# Substitutions in an antibody Fv against a Serpula lacrymans barrel protein

The target was the stress-response A/B barrel domain-containing protein of Serpula lacrymans var. lacrymans.

Target sequence: MTIHHIVLYKLLPEATEENLESIKNEVRLLGVKIPQIKEVKVGHSIFNPLGQGFDDGVIFVFDNEDDLNAYRVHEAHISYQQFSGPYLKDKLIFDIEVDD

Starting Fv, numbered sequentially along each chain: VH: DVQLQESGPSLVKPSQTLSLTCSVTGDSITSGFWSWIRKFPGNRLEYMGYVNYNGFTLYNPSLKSRISITRDTSKNQYYLDLNSVTTEDTATYYCANLAKGYWGQGTLVTVSA VL: DIVLTQSPATLSVTPGNSVSLSCRASQSIDLSLHWYQQKSHESPRLLIKYASSLESGIPSRFSGSGSGTDFTLSINSVETEDFGMYFCQQNFLGPPTFGGGTKLEIK

Backbone model:
């Protein structure tokens, strides 16, 4: 059983392609900085006509909810939110438990 | 232990540039995000902006082109320049790293003729 | 920008009693709400991270709860050192923003 922490985001009009790549790089670094993250999945949005206006997303995998909570309060995650928040118009966070 | 210390003038005349220095000891400014925050009379806090580990800056849109945050990694210092100040810029200015919970002591800057 | 509205503006309490302070966000900020204490002539001190995680070195009489738009800081058995200003802060979307504060004072 693992927890899949799904984060979708809408970029502000001011956000550039360079800003988006910086966000993705910071997300990859979270996977390195925070030992509780089992896996981070970062890619590129494909054509999403049913995506309700979300521009891109990322998936974090955790072994359990305690590890997810440790990630939430980790200083690297909070620093990342301070970095990324100003480029974002909206976020959707949806967590699921997966049988694996 | 990490310490942040603001320094600069306590009095600035209207239309001038307010310039402050944050000196950081115990941590490197090439690690994380280093911010300026001000507290107005009446206790309202305003986030002004940051400089990050790569030297990228981000500014609160309310300050637009008046604000500049720079750094000197060899001195482990970062700086605030706020142009064209008015009496409404009178505040206590803090340097901070919000994610780590570090704040300087704050320095009161008064803008008056 | 996300507006954080704190209430009450002032809360008078006798030491030994318990209190709750409210912070409301203008839109959902999930759990990305942090609480600070600021005593007179001091810098802010981080109390609670991510709605409910107590910062190291902070007394266990402090606790946080809530999610989405409604958040609460609770202080069980207020001590004399607890009087001062309390601010909430969000970093979910846009620039970080702060609430207007609640002054906790002796009754």

All structures and binding effects here were computed, and only experiments could confirm them.

## Mutant 1

The substitutions were heavy Phe33→Tyr, heavy Tyr50→Trp and light Leu93→Ile. Both heavy residues had rested against target Gln82 and Phe83, with Phe33 also reaching Ser79. Light Leu93 had touched target Leu88, Asp90 and Lys91.

Predicted binding went up, and this mutant became the parent. Heavy Trp50 kept target Phe83 and hydrogen-bonded to the Gln82 backbone, although heavy Tyr33 and Tyr47 lost their contacts with Gln82. Light Ile93 kept the leucine's partners. The new indole bond may have helped, but no substitution was tested alone.

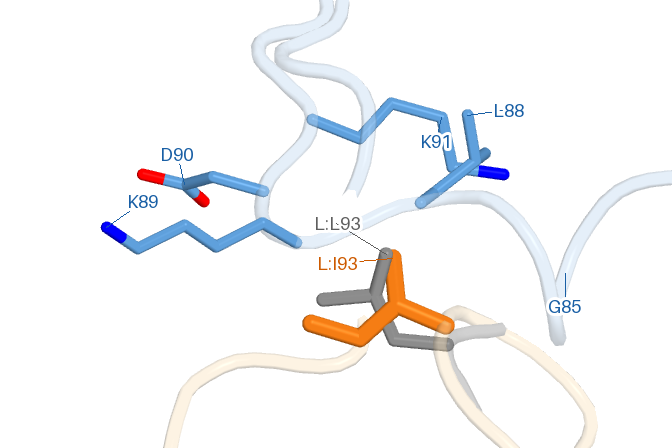
Light Leu93→Ile beside target Leu88, Asp90 and Lys91, with the old side chain gray, the new one orange and the target blue. In every panel, a dashed line is a polar contact in that particular model; only those that persist from model to model count as bonds in the text.

## Mutant 2

Heavy Leu58→Phe was paired with light Gly94→Arg. The leucine had lain against target Pro86 and Tyr87, and the glycine had shared a backbone hydrogen bond with target Gly85.

With these installed, the Fv was predicted to be a far inferior binder. No reliable pose emerged. Such close backbones may have left no room for arginine, though the phenylalanine could also have interfered.

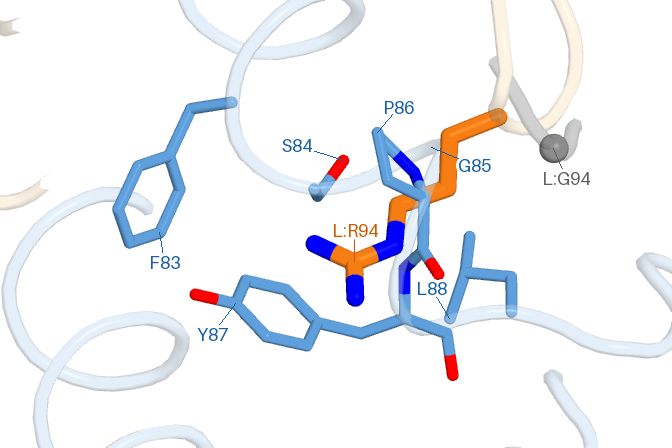
Light Gly94→Arg, laid onto the parent's pose, near target Gly85, Pro86 and Tyr87.

## Mutant 3

This mutant combined light Lys49→Ile, Tyr50→Glu and Gly94→Val. Lys49 had hydrogen-bonded to the target Val73 backbone, Tyr50 had covered target Arg72, Val73 and His77, and Gly94 had bonded to target Gly85.

When modeled, the trio appeared to impair binding severely, and the Fv could not be placed with confidence. Losing the aromatic ring or crowding the glycine site could each have been responsible.

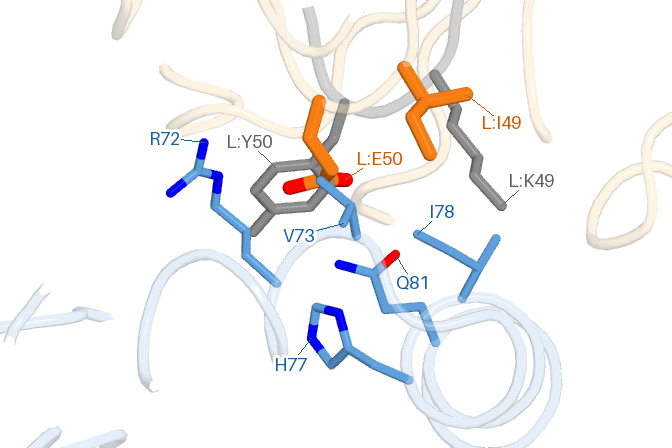
Light Tyr50→Glu and Lys49→Ile near target Arg72, Val73, His77 and Ile78.

## Mutant 4

Light Lys49→Arg came with light Pro96→Ile. The framework lysine had touched target Val73 and bonded to its backbone, while the proline had made no lasting contact.

The predicted outcome was a gain in binding, making this the new parent. Light Arg49 lay against target Ile78, and light Ile96 grazed Gln82. Heavy Tyr47 regained its hydrogen bond to target Gln82, heavy Trp50 settled against that residue, and light Tyr50 bonded to target His77. The benefit may have come from neighbors fitting better along the helix.

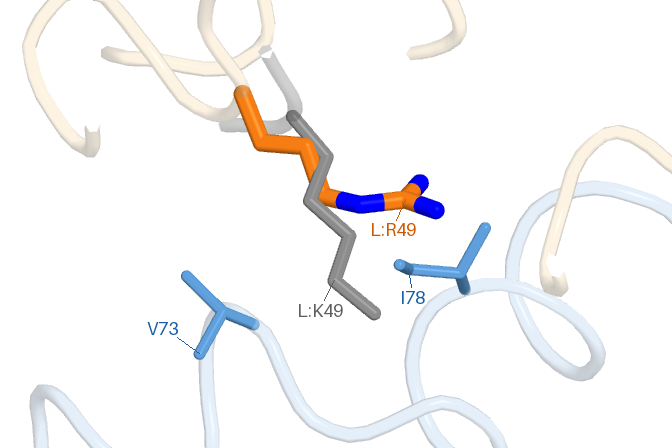
Light Lys49→Arg with target Val73 and Ile78.

## Mutant 5

The substitutions were light Leu31→His, at a contact with target Arg72, and light Ile93→Leu, beside target Leu88, Asp90 and Lys91.

The pair appeared strongly detrimental to predicted binding. Light His31 made no steady contact, while Leu93 added target Lys89. Heavy Tyr47 and light Tyr50 lost their bonds to target Gln82 and His77, respectively. Histidine may have suited the arginine's hydrocarbon stem less well than leucine had.

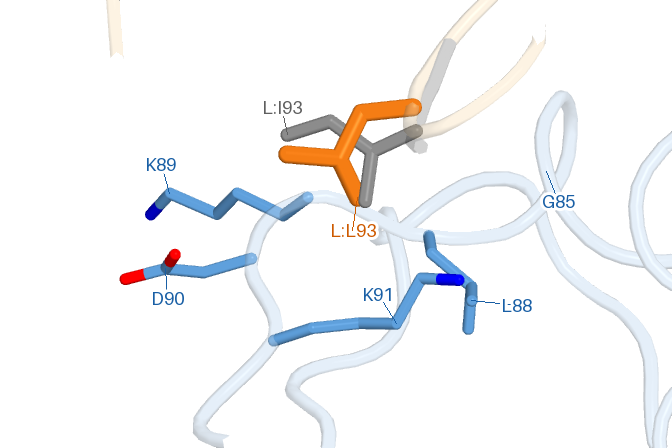
Light Ile93→Leu with target Leu88, Lys89, Asp90 and Lys91.

## Mutant 6

Heavy Leu58→Val and Ala99→Asn joined light Ile93→Tyr. The old residues had touched, in order, target Pro86 and Tyr87, target Ile78, and the target loop around Leu88.

The computed call was that binding fell sharply, with no dependable pose. A polar amide facing isoleucine or a bulky ring at the loop could have spoiled the fit.

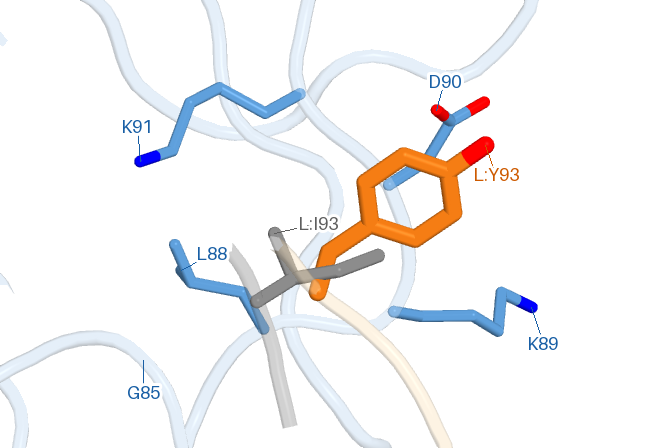
Light Ile93→Tyr near target Leu88, Asp90 and Lys91.

## Mutant 7

Heavy Tyr53→Lys accompanied light Asn91→Thr. The tyrosine had only brushed target Glu26, whereas the asparagine had both leaned on and hydrogen-bonded to target Gln81.

Predicted binding went down steeply. Despite its opposite charge, heavy Lys53 formed no stable contact with target Glu26. Light Thr91 kept the hydrogen bond but lost the packing, suggesting that a bond alone did not replace the asparagine's fit.

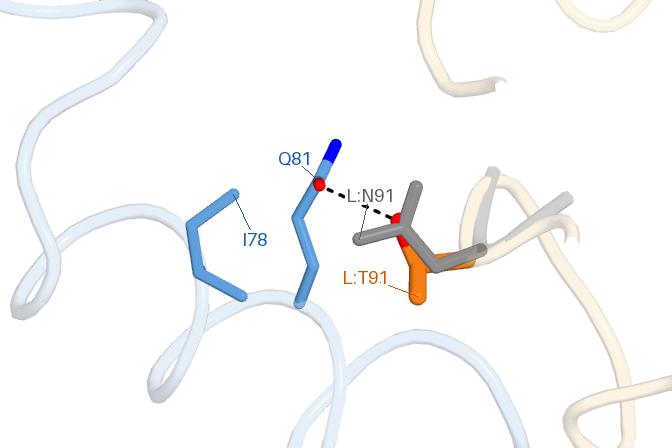
Light Asn91→Thr with target Ile78 and Gln81.

## Mutant 8

Heavy Tyr33→Arg was combined with light Tyr50→His. Heavy Tyr33 had touched target Ser79 and Phe83. Light Tyr50 had spanned target Arg72, Val73, His77, Ile78 and Gln81, hydrogen-bonding to His77 and Gln81.

With both installed, the Fv was modeled as an inferior binder. Heavy Arg33 gained a salt bridge to target Glu26 and hydrogen bonds to Ser79, but light His50 retained only target Arg72 and Val73. The smaller ring's lost reach probably outweighed the new polar contacts.

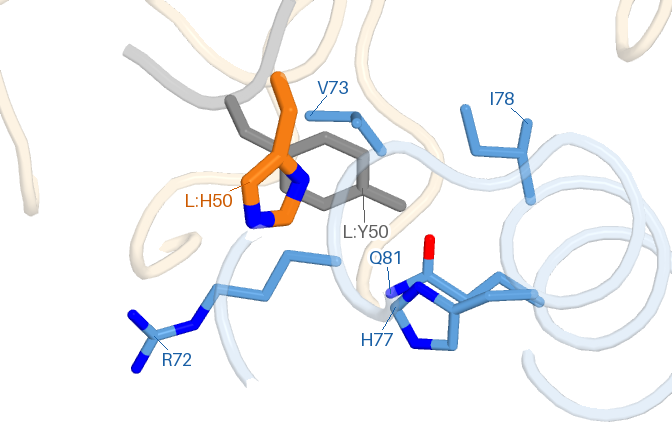
Light Tyr50→His with target Arg72, Val73, His77, Ile78 and Gln81.

## Mutant 9

The substitutions were heavy Ser35→Thr and Leu58→Thr. The serine had skimmed target Gln82, and the leucine had covered target Pro86 and Tyr87.

In the model, they appeared to impair binding greatly. Heavy Thr35 still only skimmed target Gln82, and Thr58 lost Tyr87. The salt bridge from heavy Lys100 to target Glu75 also disappeared. Threonine was probably too short and polar for the proline and tyrosine patch.

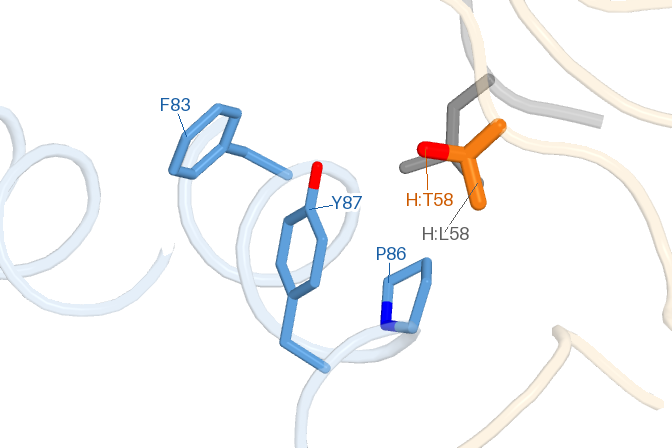
Heavy Leu58→Thr with target Phe83, Pro86 and Tyr87.

## Mutant 10

This mutant carried heavy Lys100→Trp with light Tyr50→Trp and Phe92→Tyr. The lysine had paired with target Glu75, and the tyrosine had spanned the helix from target Arg72 to Gln81. The phenylalanine had touched target Lys91 and Ile93, bonding to Lys91 through its backbone.

The computed outcome was a large loss of binding, without a trustworthy pose. Removing both the positive charge and the tyrosine hydroxyl may have cost important polar anchors.

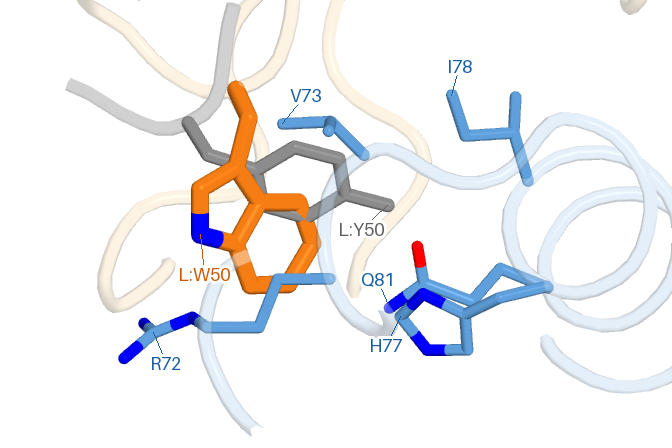
Light Tyr50→Trp near target Arg72, Val73, His77 and Gln81.

## Mutant 11

Heavy Tyr53→His, at the faint contact with target Glu26, was paired with light Ile93→Leu, facing target Leu88, Asp90 and Lys91.

These appeared highly detrimental to modeled binding. Heavy His53 held no steady contact, and light Leu93 again added target Lys89. Heavy Tyr47 and light Asn91 lost their bonds to target Gln82 and Gln81, respectively. The resemblance to mutant 5 suggested that isoleucine's shape seated the light-chain loop better, though leucine never came alone.

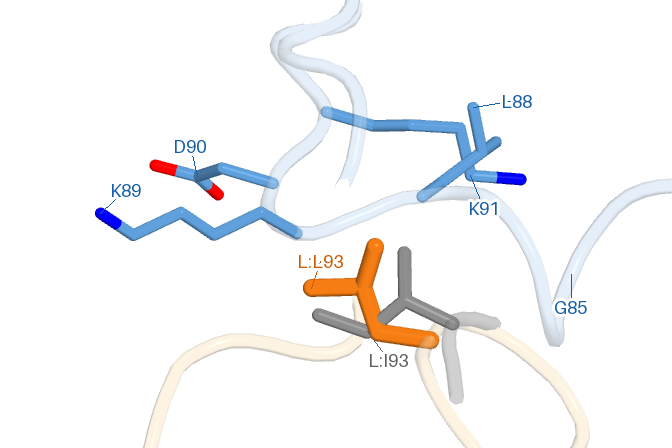
Light Ile93→Leu beside target Leu88, Lys89, Asp90 and Lys91.

## Mutant 12

Light Ser53→Ile joined light Ile93→Met. The serine had just reached target Val73, and the isoleucine had rested on target Leu88, Asp90 and Lys91.

The predicted call was binding far down. Light Ile53 made fuller contact with target Val73, but Met93 traded target Lys91 for Lys89, and light Tyr50 stopped packing against target Gln81. Flexible methionine may have held the loop less firmly.

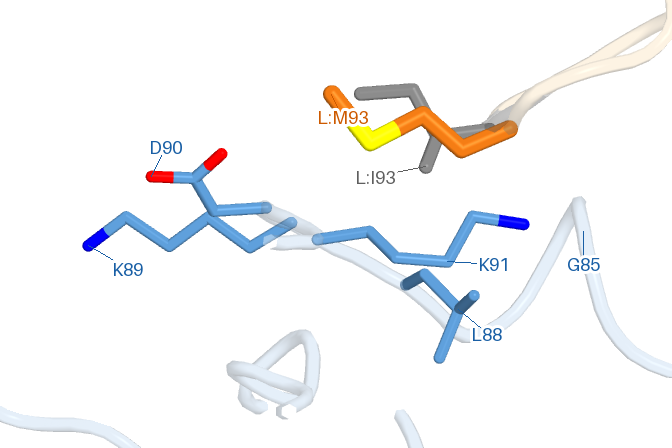
Light Ile93→Met with target Leu88, Lys89, Asp90 and Lys91.

## Mutant 13

The substitutions were heavy Tyr33→Phe, beside target Ser79 and Phe83, and light Ile93→Arg, beside target Leu88, Asp90 and Lys91.

Expected binding dropped greatly, and no convincing pose was found. Since phenylalanine had been accommodated in the starting Fv, arginine was the likelier cause, placing a long, positive side chain near target Leu88 and Lys91.

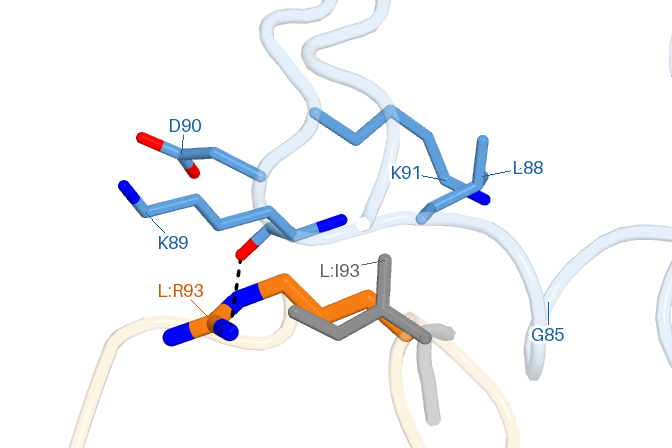
Light Ile93→Arg near target Leu88, Asp90 and Lys91.

## Mutant 14

Light Asp30→Arg came with light Tyr50→His. The aspartate had touched target Ile93, and the tyrosine had lain along the helix, bonding to target His77 and Gln81.

With these installed, the Fv was predicted to be a much poorer binder, and its placement was uncertain. Histidine had retained a pose in mutant 8, so the charge reversal may have added to the damage.

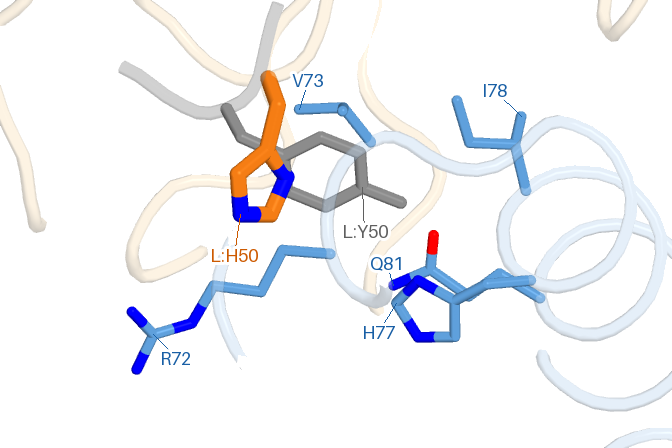
Light Tyr50→His near target Arg72, Val73, His77 and Gln81.

## Mutant 15

Heavy Phe56→Asp was combined with heavy Thr57→Ser. Neither old residue, both in CDR-H2, had made steady contact with the target.

When modeled, the pair appeared to enhance binding, and this mutant became the parent. The new residues made no steady contact either, so the contacts did not explain the gain.

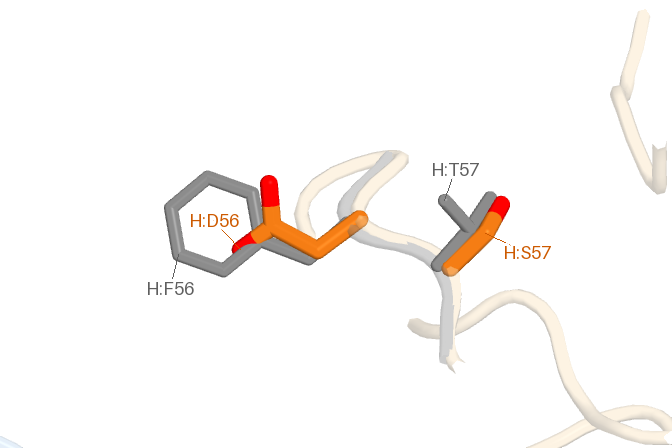
Heavy Phe56→Asp and Thr57→Ser, with no target residue close enough to be drawn.

## Mutant 16

The substitutions were heavy Trp50→Tyr and Leu58→Val. The tryptophan had covered target Gln82 and Phe83 and bonded to the Gln82 backbone. The leucine had touched target Pro86 and Tyr87.

The predicted outcome was a loss of binding. Heavy Tyr50 kept the packing but lost the hydrogen bond, while Val58, like threonine earlier, fell short of target Tyr87. Either loss could have mattered.

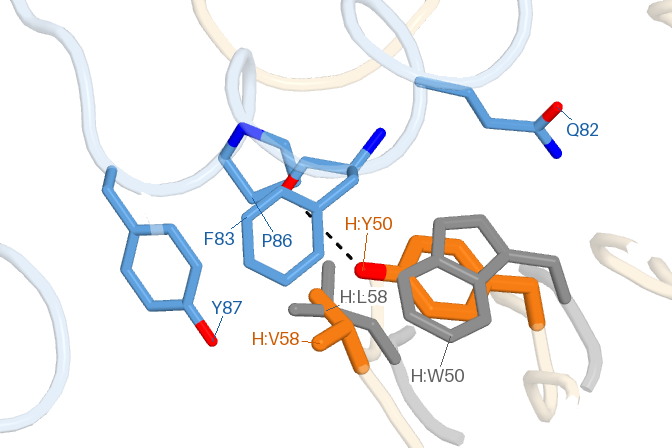
Heavy Trp50→Tyr and Leu58→Val with target Gln82, Phe83, Pro86 and Tyr87.

## Mutant 17

Heavy Trp50→Tyr and light Arg49→Lys each restored a starting residue. The tryptophan had engaged target Gln82 and Phe83, and the arginine target Ile78.

The pair appeared detrimental to computed binding. Light Lys49 returned to target Val73, and heavy Ser35 bonded to target Gln82, but heavy Tyr50 again lacked the backbone bond. Together with mutant 16, this supported a role for the indole without isolating it.

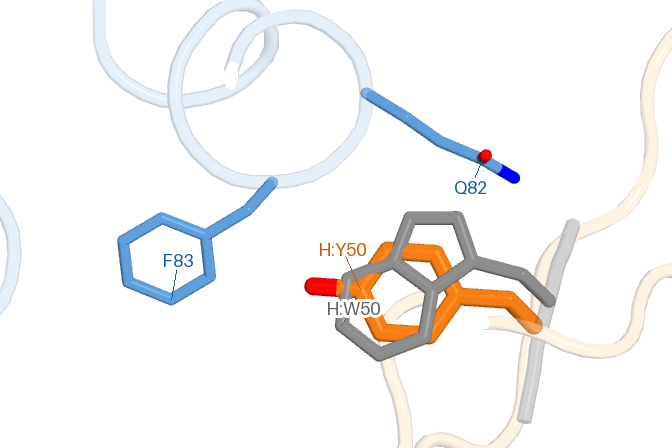
Heavy Trp50→Tyr with target Gln82 and Phe83.

## What the predictions favored

The best design was mutant 15, predicted to bind far better than the starting Fv, with a confidently modeled interface. It carried heavy Phe33→Tyr, Tyr50→Trp, Phe56→Asp and Thr57→Ser, plus light Lys49→Arg, Leu93→Ile and Pro96→Ile.

Final sequence: VH: DVQLQESGPSLVKPSQTLSLTCSVTGDSITSGYWSWIRKFPGNRLEYMGWVNYNGDSLYNPSLKSRISITRDTSKNQYYLDLNSVTTEDTATYYCANLAKGYWGQGTLVTVSA VL: DIVLTQSPATLSVTPGNSVSLSCRASQSIDLSLHWYQQKSHESPRLLIRYASSLESGIPSRFSGSGSGTDFTLSINSVETEDFGMYFCQQNFIGPITFGGGTKLEIK

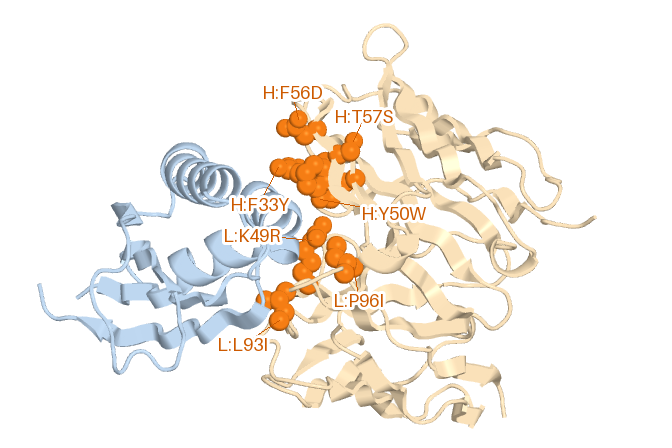
The final complex, with the target pale blue, the binder pale orange and side chains that differ from the start as orange spheres.

Along the target's helical surface, the predictions favored aromatic residues that could also hydrogen-bond: light Tyr50 at target His77 and Gln81, and heavy Trp50 at target Gln82 and Phe83, with heavy Tyr33 packed nearby. Light Asn91 supplied an amide for target Gln81, heavy Lys100 a positive charge for target Glu75, and light Arg49 a long side chain against target Ile78.

At the edges, they favored aliphatic residues of the right reach and shape: light Leu31 at target Arg72, heavy Leu58 across target Pro86 and Tyr87, and light Ile93 at target Leu88, Asp90 and Lys91. Light Phe92 and Gly94 provided backbone bonds to target Lys91 and Gly85, and heavy Tyr53 reached target Glu26.

Because substitutions always came in groups, the cautions for individual positions remained inferences. The predictions disfavored replacing light Tyr50 or Ile93, adding a side chain at light Gly94, shortening heavy Leu58, and giving up an established fit for a new charge pair.